Researcher: A methionine sits amid the leucines and alanines of this site, on an HTH lysR-type domain-containing protein from Paracoccus yeei. The target sequence is: MNFRKTGTMDTRQLKTLLAIIESGSFSRAAEAVHLTVSAVSQQIQALEQEVGAPLFDRTSRPPRLTAAGQQMVELADQMVRAAENAIDAISGRKLIGSRICSASA

The starting design, a 71-residue minibinder, is: SEEVRRAAASALLNAFYRMVQQARNAGALSRRTRRRIARFIARFFERVLEENFPPLAEERLRQFYRMVRSA

A model of the two together, with the target as the first chain:
Amino acid sequence: MNFRKTGTMDTRQLKTLLAIIESGSFSRAAEAVHLTVSAVSQQIQALEQEVGAPLFDRTSRPPRLTAAGQQMVELADQMVRAAENAIDAISGRKLIGSRICSASA
Amino acid sequence: SEEVRRAAASALLNAFYRMVQQARNAGALSRRTRRRIARFIARFFERVLEENFPPLAEERLRQFYRMVRSA
Repeated sequence: MNFRKTGTMDTRQLKTLLAIIESGSFSRAAEAVHLTVSAVSQQIQALEQEVGAPLFDRTSRPPRLTAAGQQMVELADQMVRAAENAIDAISGRKLIGSRICSASA
Repeated sequence: SEEVRRAAASALLNAFYRMVQQARNAGALSRRTRRRIARFIARFFERVLEENFPPLAEERLRQFYRMVRSA
């Protein structure tokens, strides 16, 4: 496993949201993150409850992001990247182009 | 590598600050939704810090929580 689990339910929820956007469907996202479609739907529903608004407009085919969904996708990418970069730095993993690992050796 | 841990934690706090400001400035969303997103961001970074890093300087952490409450 290249990464430890980042450890939070929120991180999994955000990665699931990003997987839906990258694959274009809840079903393909479920395969990519190794969950059932029901579990994927539950994780998105939990995010929608946290935000207090739907993230997807399910009346369209295919489902489209709402304004809140677009904001969450942009934030999710940044949040996951920031967390993973920081965790990788303290775990001693080499970052491409980073001076930290060569200075600390 | 306490310096590396401290630098990584500071980067997370800086990222948090930027993302909370981004959420507060999302004019297409209601004030309530913007506040809930900022709270979600705060909970996310708080958990990452608690699970992976030693305690941070209390002043920066207090400033972090004040921003969340005022969102």

Modeller: That is the target's M79, part of a largely nonpolar helical surface covered by the binder's first two helices. Every structure and effect here is a prediction, with no binding measurements behind it. Each round changes the best design so far, the parent.

Researcher: What comes of R to N at position 36 with I to W at position 41, both in helix 2?

Modeller: The predicted effect is strongly negative. R36 hydrogen bonds to the backbone of target Q49 and E50, whereas the shorter asparagine reaches only V51. Tryptophan keeps isoleucine's contacts with target L75 and M79 and adds L14, M72 and A76, but binder F40 loses M79. Lost hydrogen bonds or crowding could be responsible.

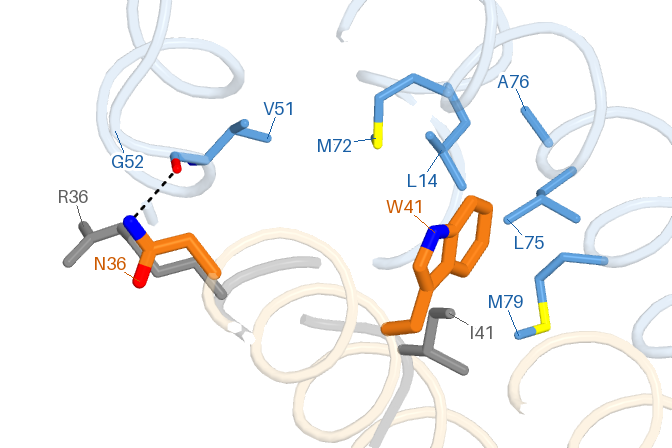
I to W at position 41 and R to N at position 36 near target V51, L75 and M79, with old side chains gray, new ones orange and target residues blue. In every panel, a dashed line is a polar contact in that particular model; the discussion ignores those that don't recur across predictions.

Researcher: And T to V at position 33, earlier in that helix?

Modeller: Predicted affinity is about the same. Threonine only grazes target V51 and A53. The similarly sized, nonpolar valine settles against A53, apparently too peripheral a contact to matter.

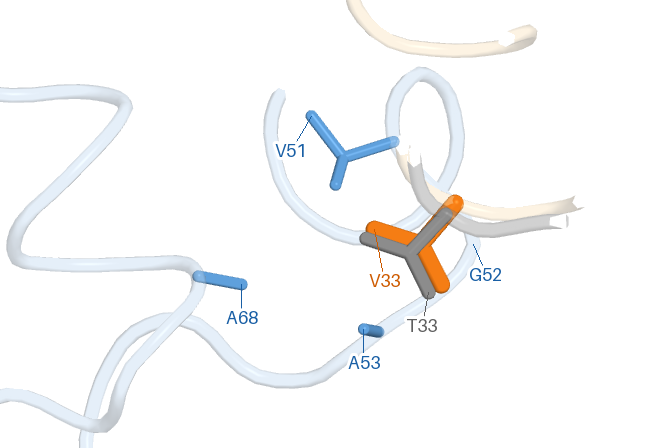
T to V at position 33 beside target V51 and A53.

Researcher: Next, M to L at position 19 in helix 1, with R to S at position 47 in helix 2?

Modeller: The pair comes out ahead in the prediction and becomes the parent. Leucine keeps methionine's contacts with target L75, Q78 and M79, while serine gives up arginine's contact with target T8. Binder R36 gains a hydrogen bond to the target's V51 backbone. The less flexible leucine may suit this patch, but neither change can be credited alone.

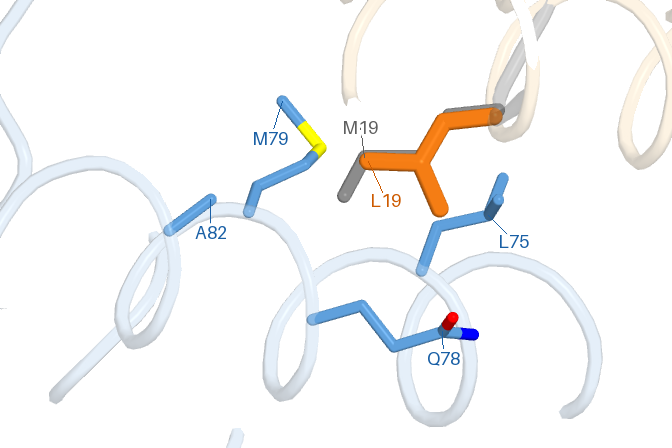
M to L at position 19 among target L75, Q78 and M79.

Researcher: How about A to Y at position 28, in the loop between those helices?

Modeller: The modelled interaction holds steady. Tyrosine rests on target A67, which alanine hardly reaches, and hydrogen bonds to Q71. Binder A26 loses its contact with Q71, so this may be an even trade.

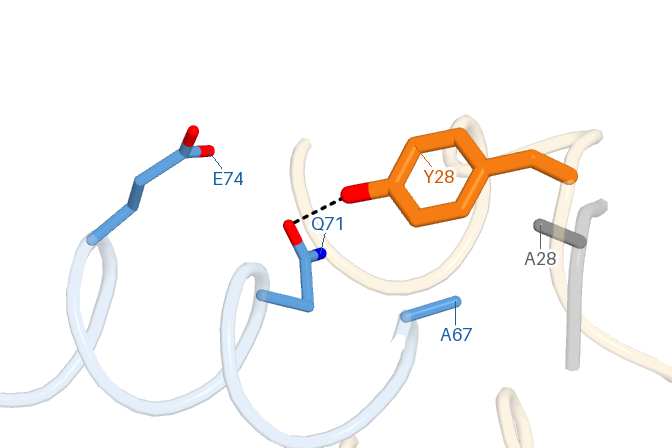
A to Y at position 28 near target A67 and Q71.

Researcher: What about A to V at position 28, with R to Q at position 32 in helix 2?

Modeller: The predicted effect is neutral. Valine also improves contact with target A67, and neither residue at 32 steadily engages the target. Covering A67 seems to offer little.

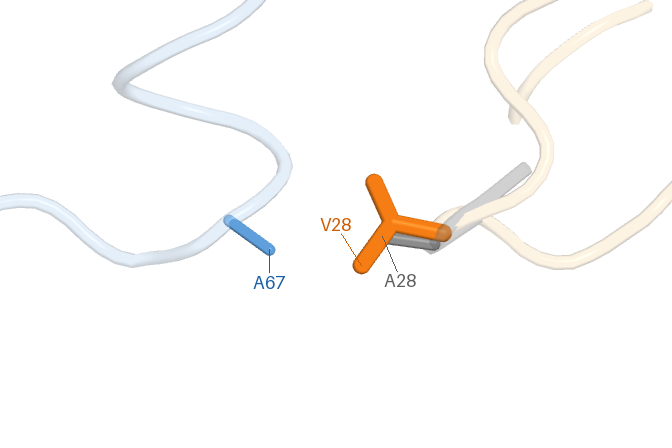
A to V at position 28 beside target A67.

Researcher: Then I to M at position 37, in helix 2?

Modeller: It comes out level in the prediction. The longer methionine keeps target V51 and M72 and extends to A68 and Q71, while binder R36 loses its hydrogen bond to V51.

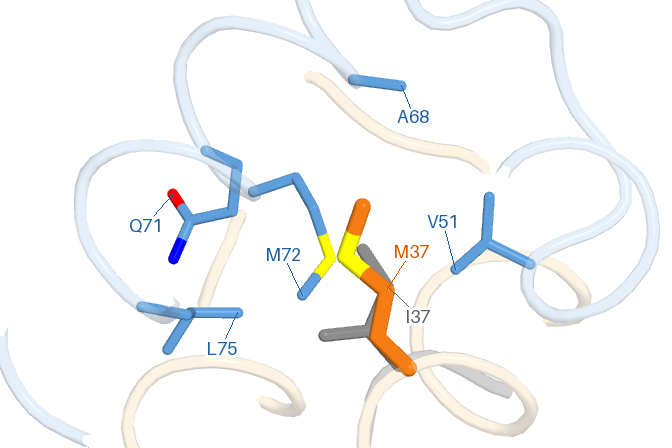
I to M at position 37 among target V51, A68, Q71 and M72.

Researcher: What does A to E at position 23, in helix 1, do?

Modeller: It is predicted to destabilize the complex. Alanine sits just within reach of target Q71 and L75. Glutamate hydrogen bonds to Q71, but binder Q22 loses L75 and binder A26 loses Q71. A larger, charged group probably disturbs the close fit here.

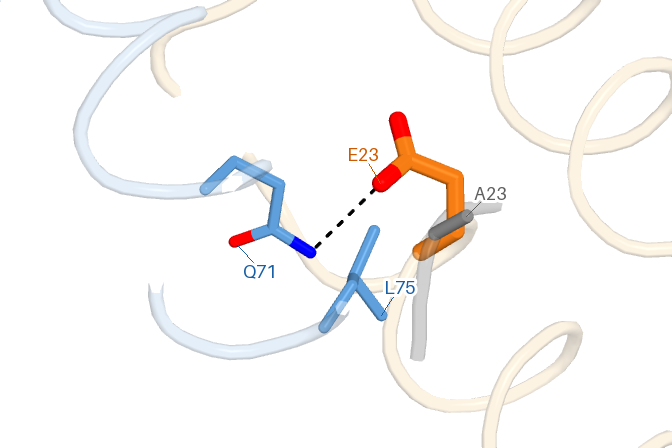
A to E at position 23 near target Q71 and L75.

Researcher: And E to D at position 50, in the binder's helix 2?

Modeller: Predicted affinity is essentially unchanged. The negative charge stays, and neither side chain makes a lasting target contact in this round.

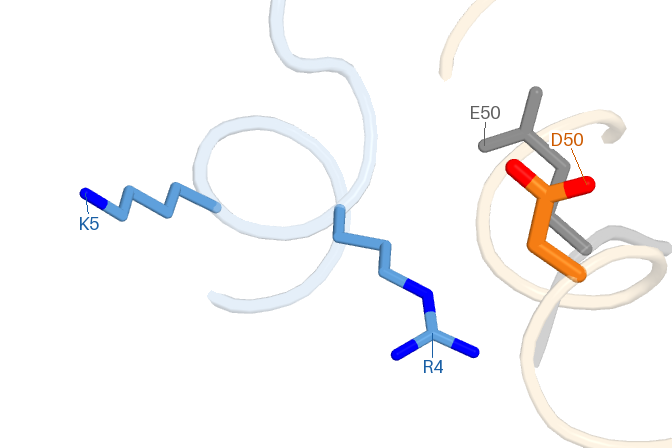
E to D at binder position 50 near target R4 and K5.

Researcher: What follows from F to I at position 53, in the loop after helix 2, with Y to F at position 65 in helix 3?

Modeller: The modelled interaction stays much as it was. Isoleucine leans on target I90 as phenylalanine does, suggesting that a ring is unnecessary. Position 65 has no stable target contact either way.

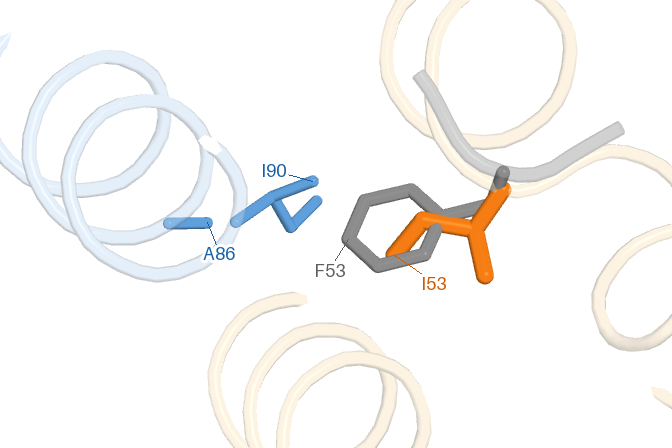
F to I at position 53 near target A86 and I90.

Researcher: Now I to V at position 37 with F to L at position 53?

Modeller: They tie with the parent in the prediction. The smaller valine still meets target V51 and M72, and leucine still meets I90. Both places appear to accept another nonpolar shape.

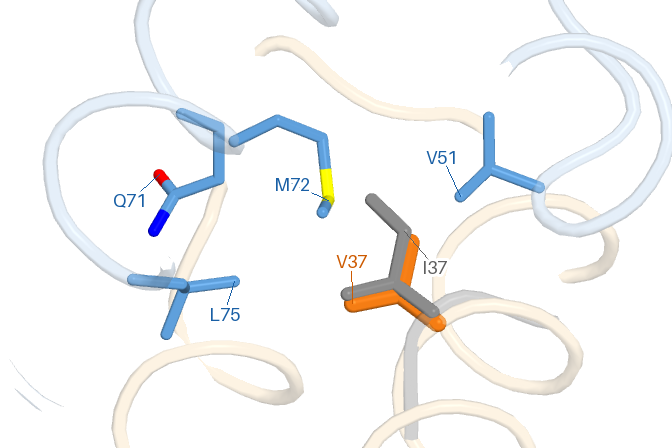
I to V at position 37 beside target V51 and M72.

Researcher: How do L to I at position 19 and E to L at position 46, in helix 2, fare?

Modeller: The predicted effect is negligible. Isoleucine retains target L75, Q78 and M79. Leucine finds target F3 where glutamate had no steady partner, but binder I41 loses L75 and binder R36 its hydrogen bond to V51, perhaps cancelling any benefit.

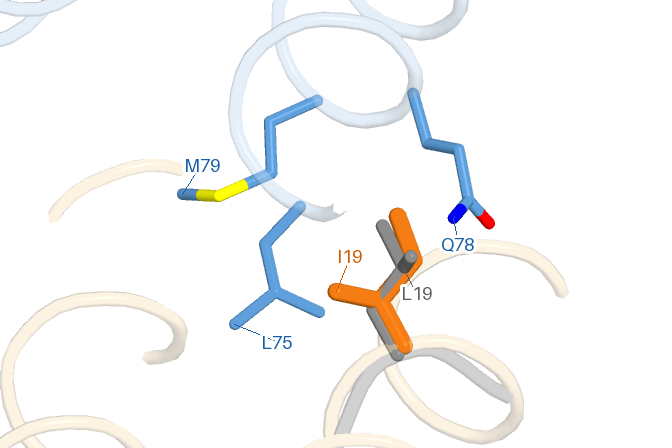
L to I at position 19 among target L75, Q78 and M79.

Researcher: And L to W at position 12 with R to Q at position 18, both in helix 1?

Modeller: Predicted affinity is lower. Leucine contacts target A86, and tryptophan spreads onto A82 and A83 too. However, binder R5, A8 and L19 lose target I90, A86 and L75 respectively, as though the ring props the helix away. Glutamine also drops arginine's faint contact with target Q78, so the cause is uncertain.

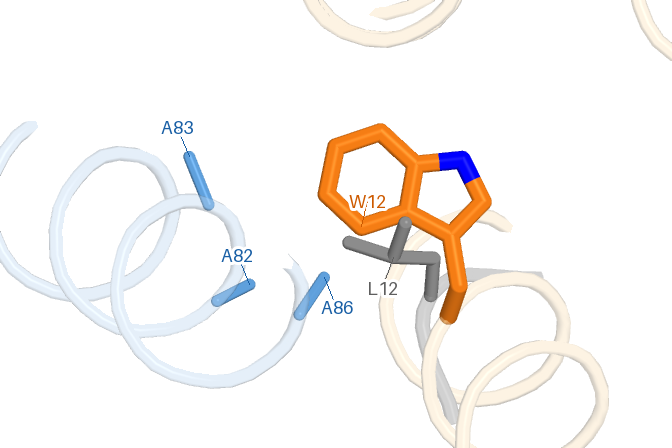
L to W at position 12 over target A82, A83 and A86.

Researcher: What about I to L at position 37?

Modeller: Predicted stability hardly moves. Leucine keeps target V51 and M72 and adds L75. As with methionine and valine, nonpolar cover of the first two seems sufficient.

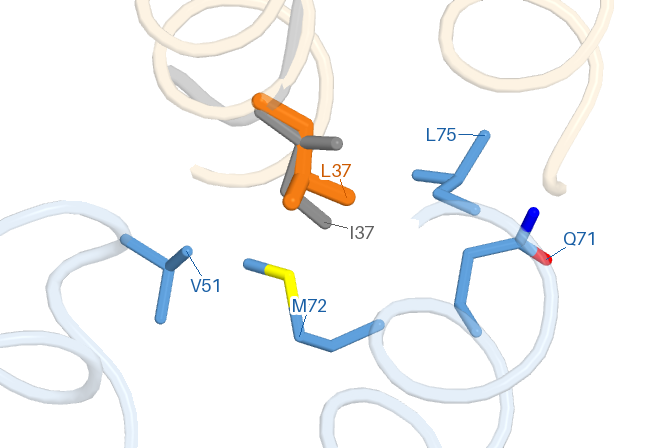
I to L at position 37 among target V51, M72 and L75.

Researcher: And L to R at position 12?

Modeller: The modelled interaction gets much weaker. Arginine keeps target A86 and adds N85, but binder A8 loses A86 and binder F45 loses M79 and A82. This alanine-rich surface offers a charge little compensation. Together with the tryptophan round, that suggests a preference for a medium-sized nonpolar residue.

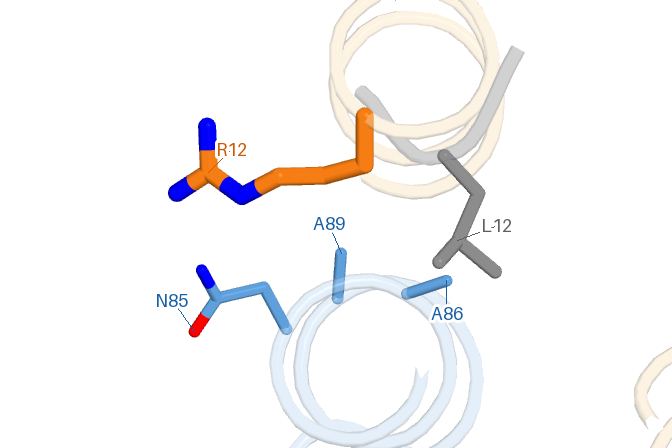
L to R at position 12 near target N85, A86 and A89, with the old binder laid onto the new pose.

Researcher: What happens with A to S at position 26, in the first loop, and E to R at position 46?

Modeller: Predicted affinity stays about where it was. Serine only brushes target Q71, which alanine rests against, and the reversed charge at 46 finds no steady partner. Neither position seems to contribute much.

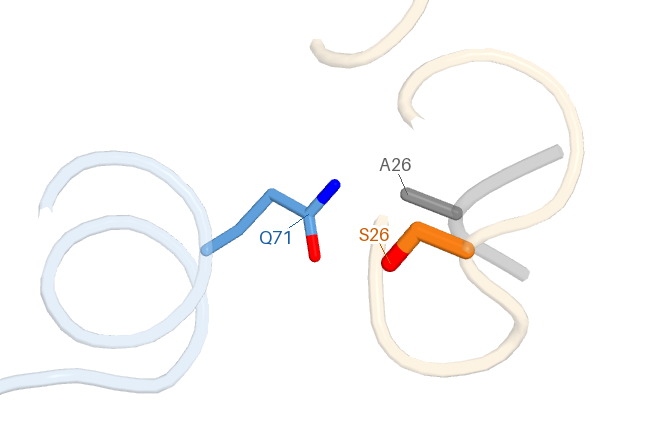
A to S at position 26 beside target Q71.

Researcher: Then R to F at position 5, early in helix 1?

Modeller: The prediction shows no real difference. Both side chains lie against target I90, so arginine's carbon chain may serve as well as a ring.

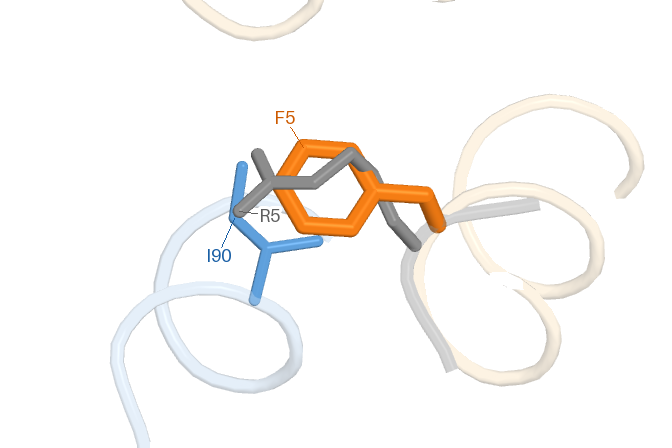
R to F at position 5 beside target I90.

Researcher: How about F to Y at position 40, in helix 2?

Modeller: It comes out even in the prediction. The ring keeps target L14, L47, E50, M72 and M79, and tyrosine adds hydrogen bonds to Q13 and the D10 backbone. These may only repay the cost of taking its hydroxyl out of water.

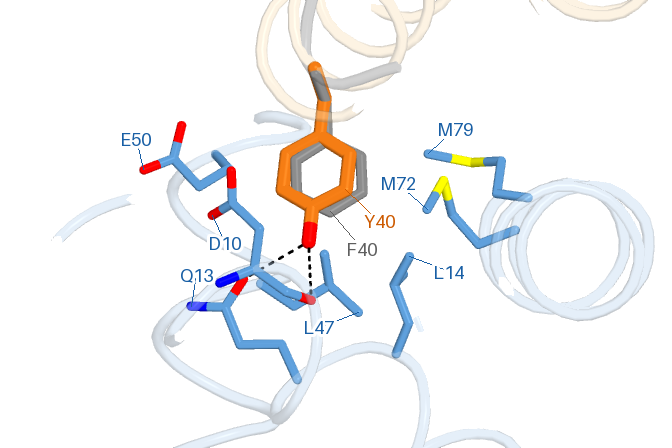
F to Y at position 40 among target D10, Q13, L14, L47, E50, M72 and M79.

Researcher: And F to T at position 44, one turn along?

Modeller: That change is predicted to stabilize the complex, and it is carried forward. Phenylalanine touches target T11, L14, M79 and A83, while threonine keeps only M79. Binder F16 now reaches M79 and A82, and binder L12 regains A82, although binder F45 and A8 lose their contacts. Removing the ring may let the helices seat better, but the contacts alone don't establish why.

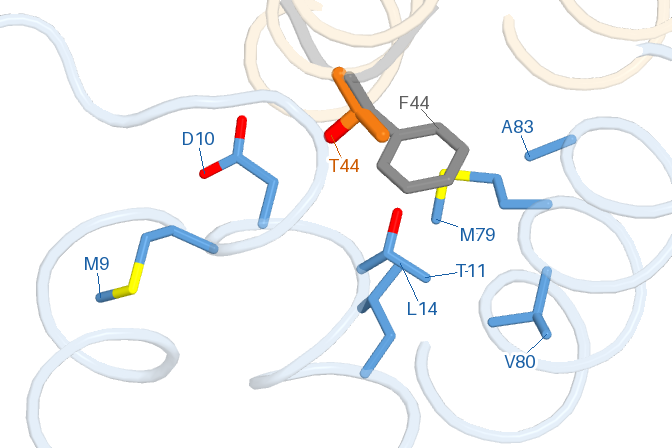
F to T at position 44 near target T11, L14, M79 and A83.

Researcher: Which design is best overall?

Modeller: The one combining M to L at position 19, F to T at position 44 and R to S at position 47. It comes out far ahead of the start in the prediction, with a confidently modelled interface that includes a salt bridge from binder E50 to target R4. Its sequence is: SEEVRRAAASALLNAFYRLVQQARNAGALSRRTRRRIARFIARTFESVLEENFPPLAEERLRQFYRMVRSA

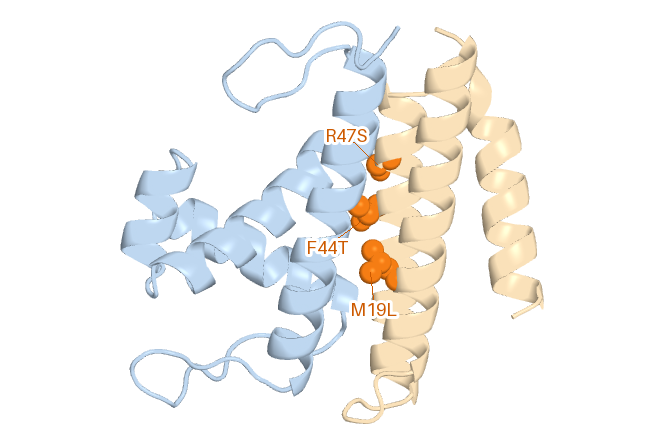
The final complex, with the target pale blue, the binder pale orange and side chains that differ from the start as orange spheres.

Researcher: So what does this target want from a binder?

Modeller: The predictions favor well-fitted nonpolar cover around target M72, L75 and M79. On the binder, that means an aromatic ring at 40, F16 alongside, medium-sized nonpolar residues at 19, 37 and 41, and the smaller threonine at 44. Leucine at 12 suits target A82 and A86, a nonpolar residue at 53 covers I90, and arginine at 36 hydrogen bonds to the target backbone from Q49 to V51.

They disfavor arginine at 12, glutamate at 23, and tryptophan at 12 or 41, though each tryptophan comes with a second change. Extra contacts around the rim bring little predicted gain.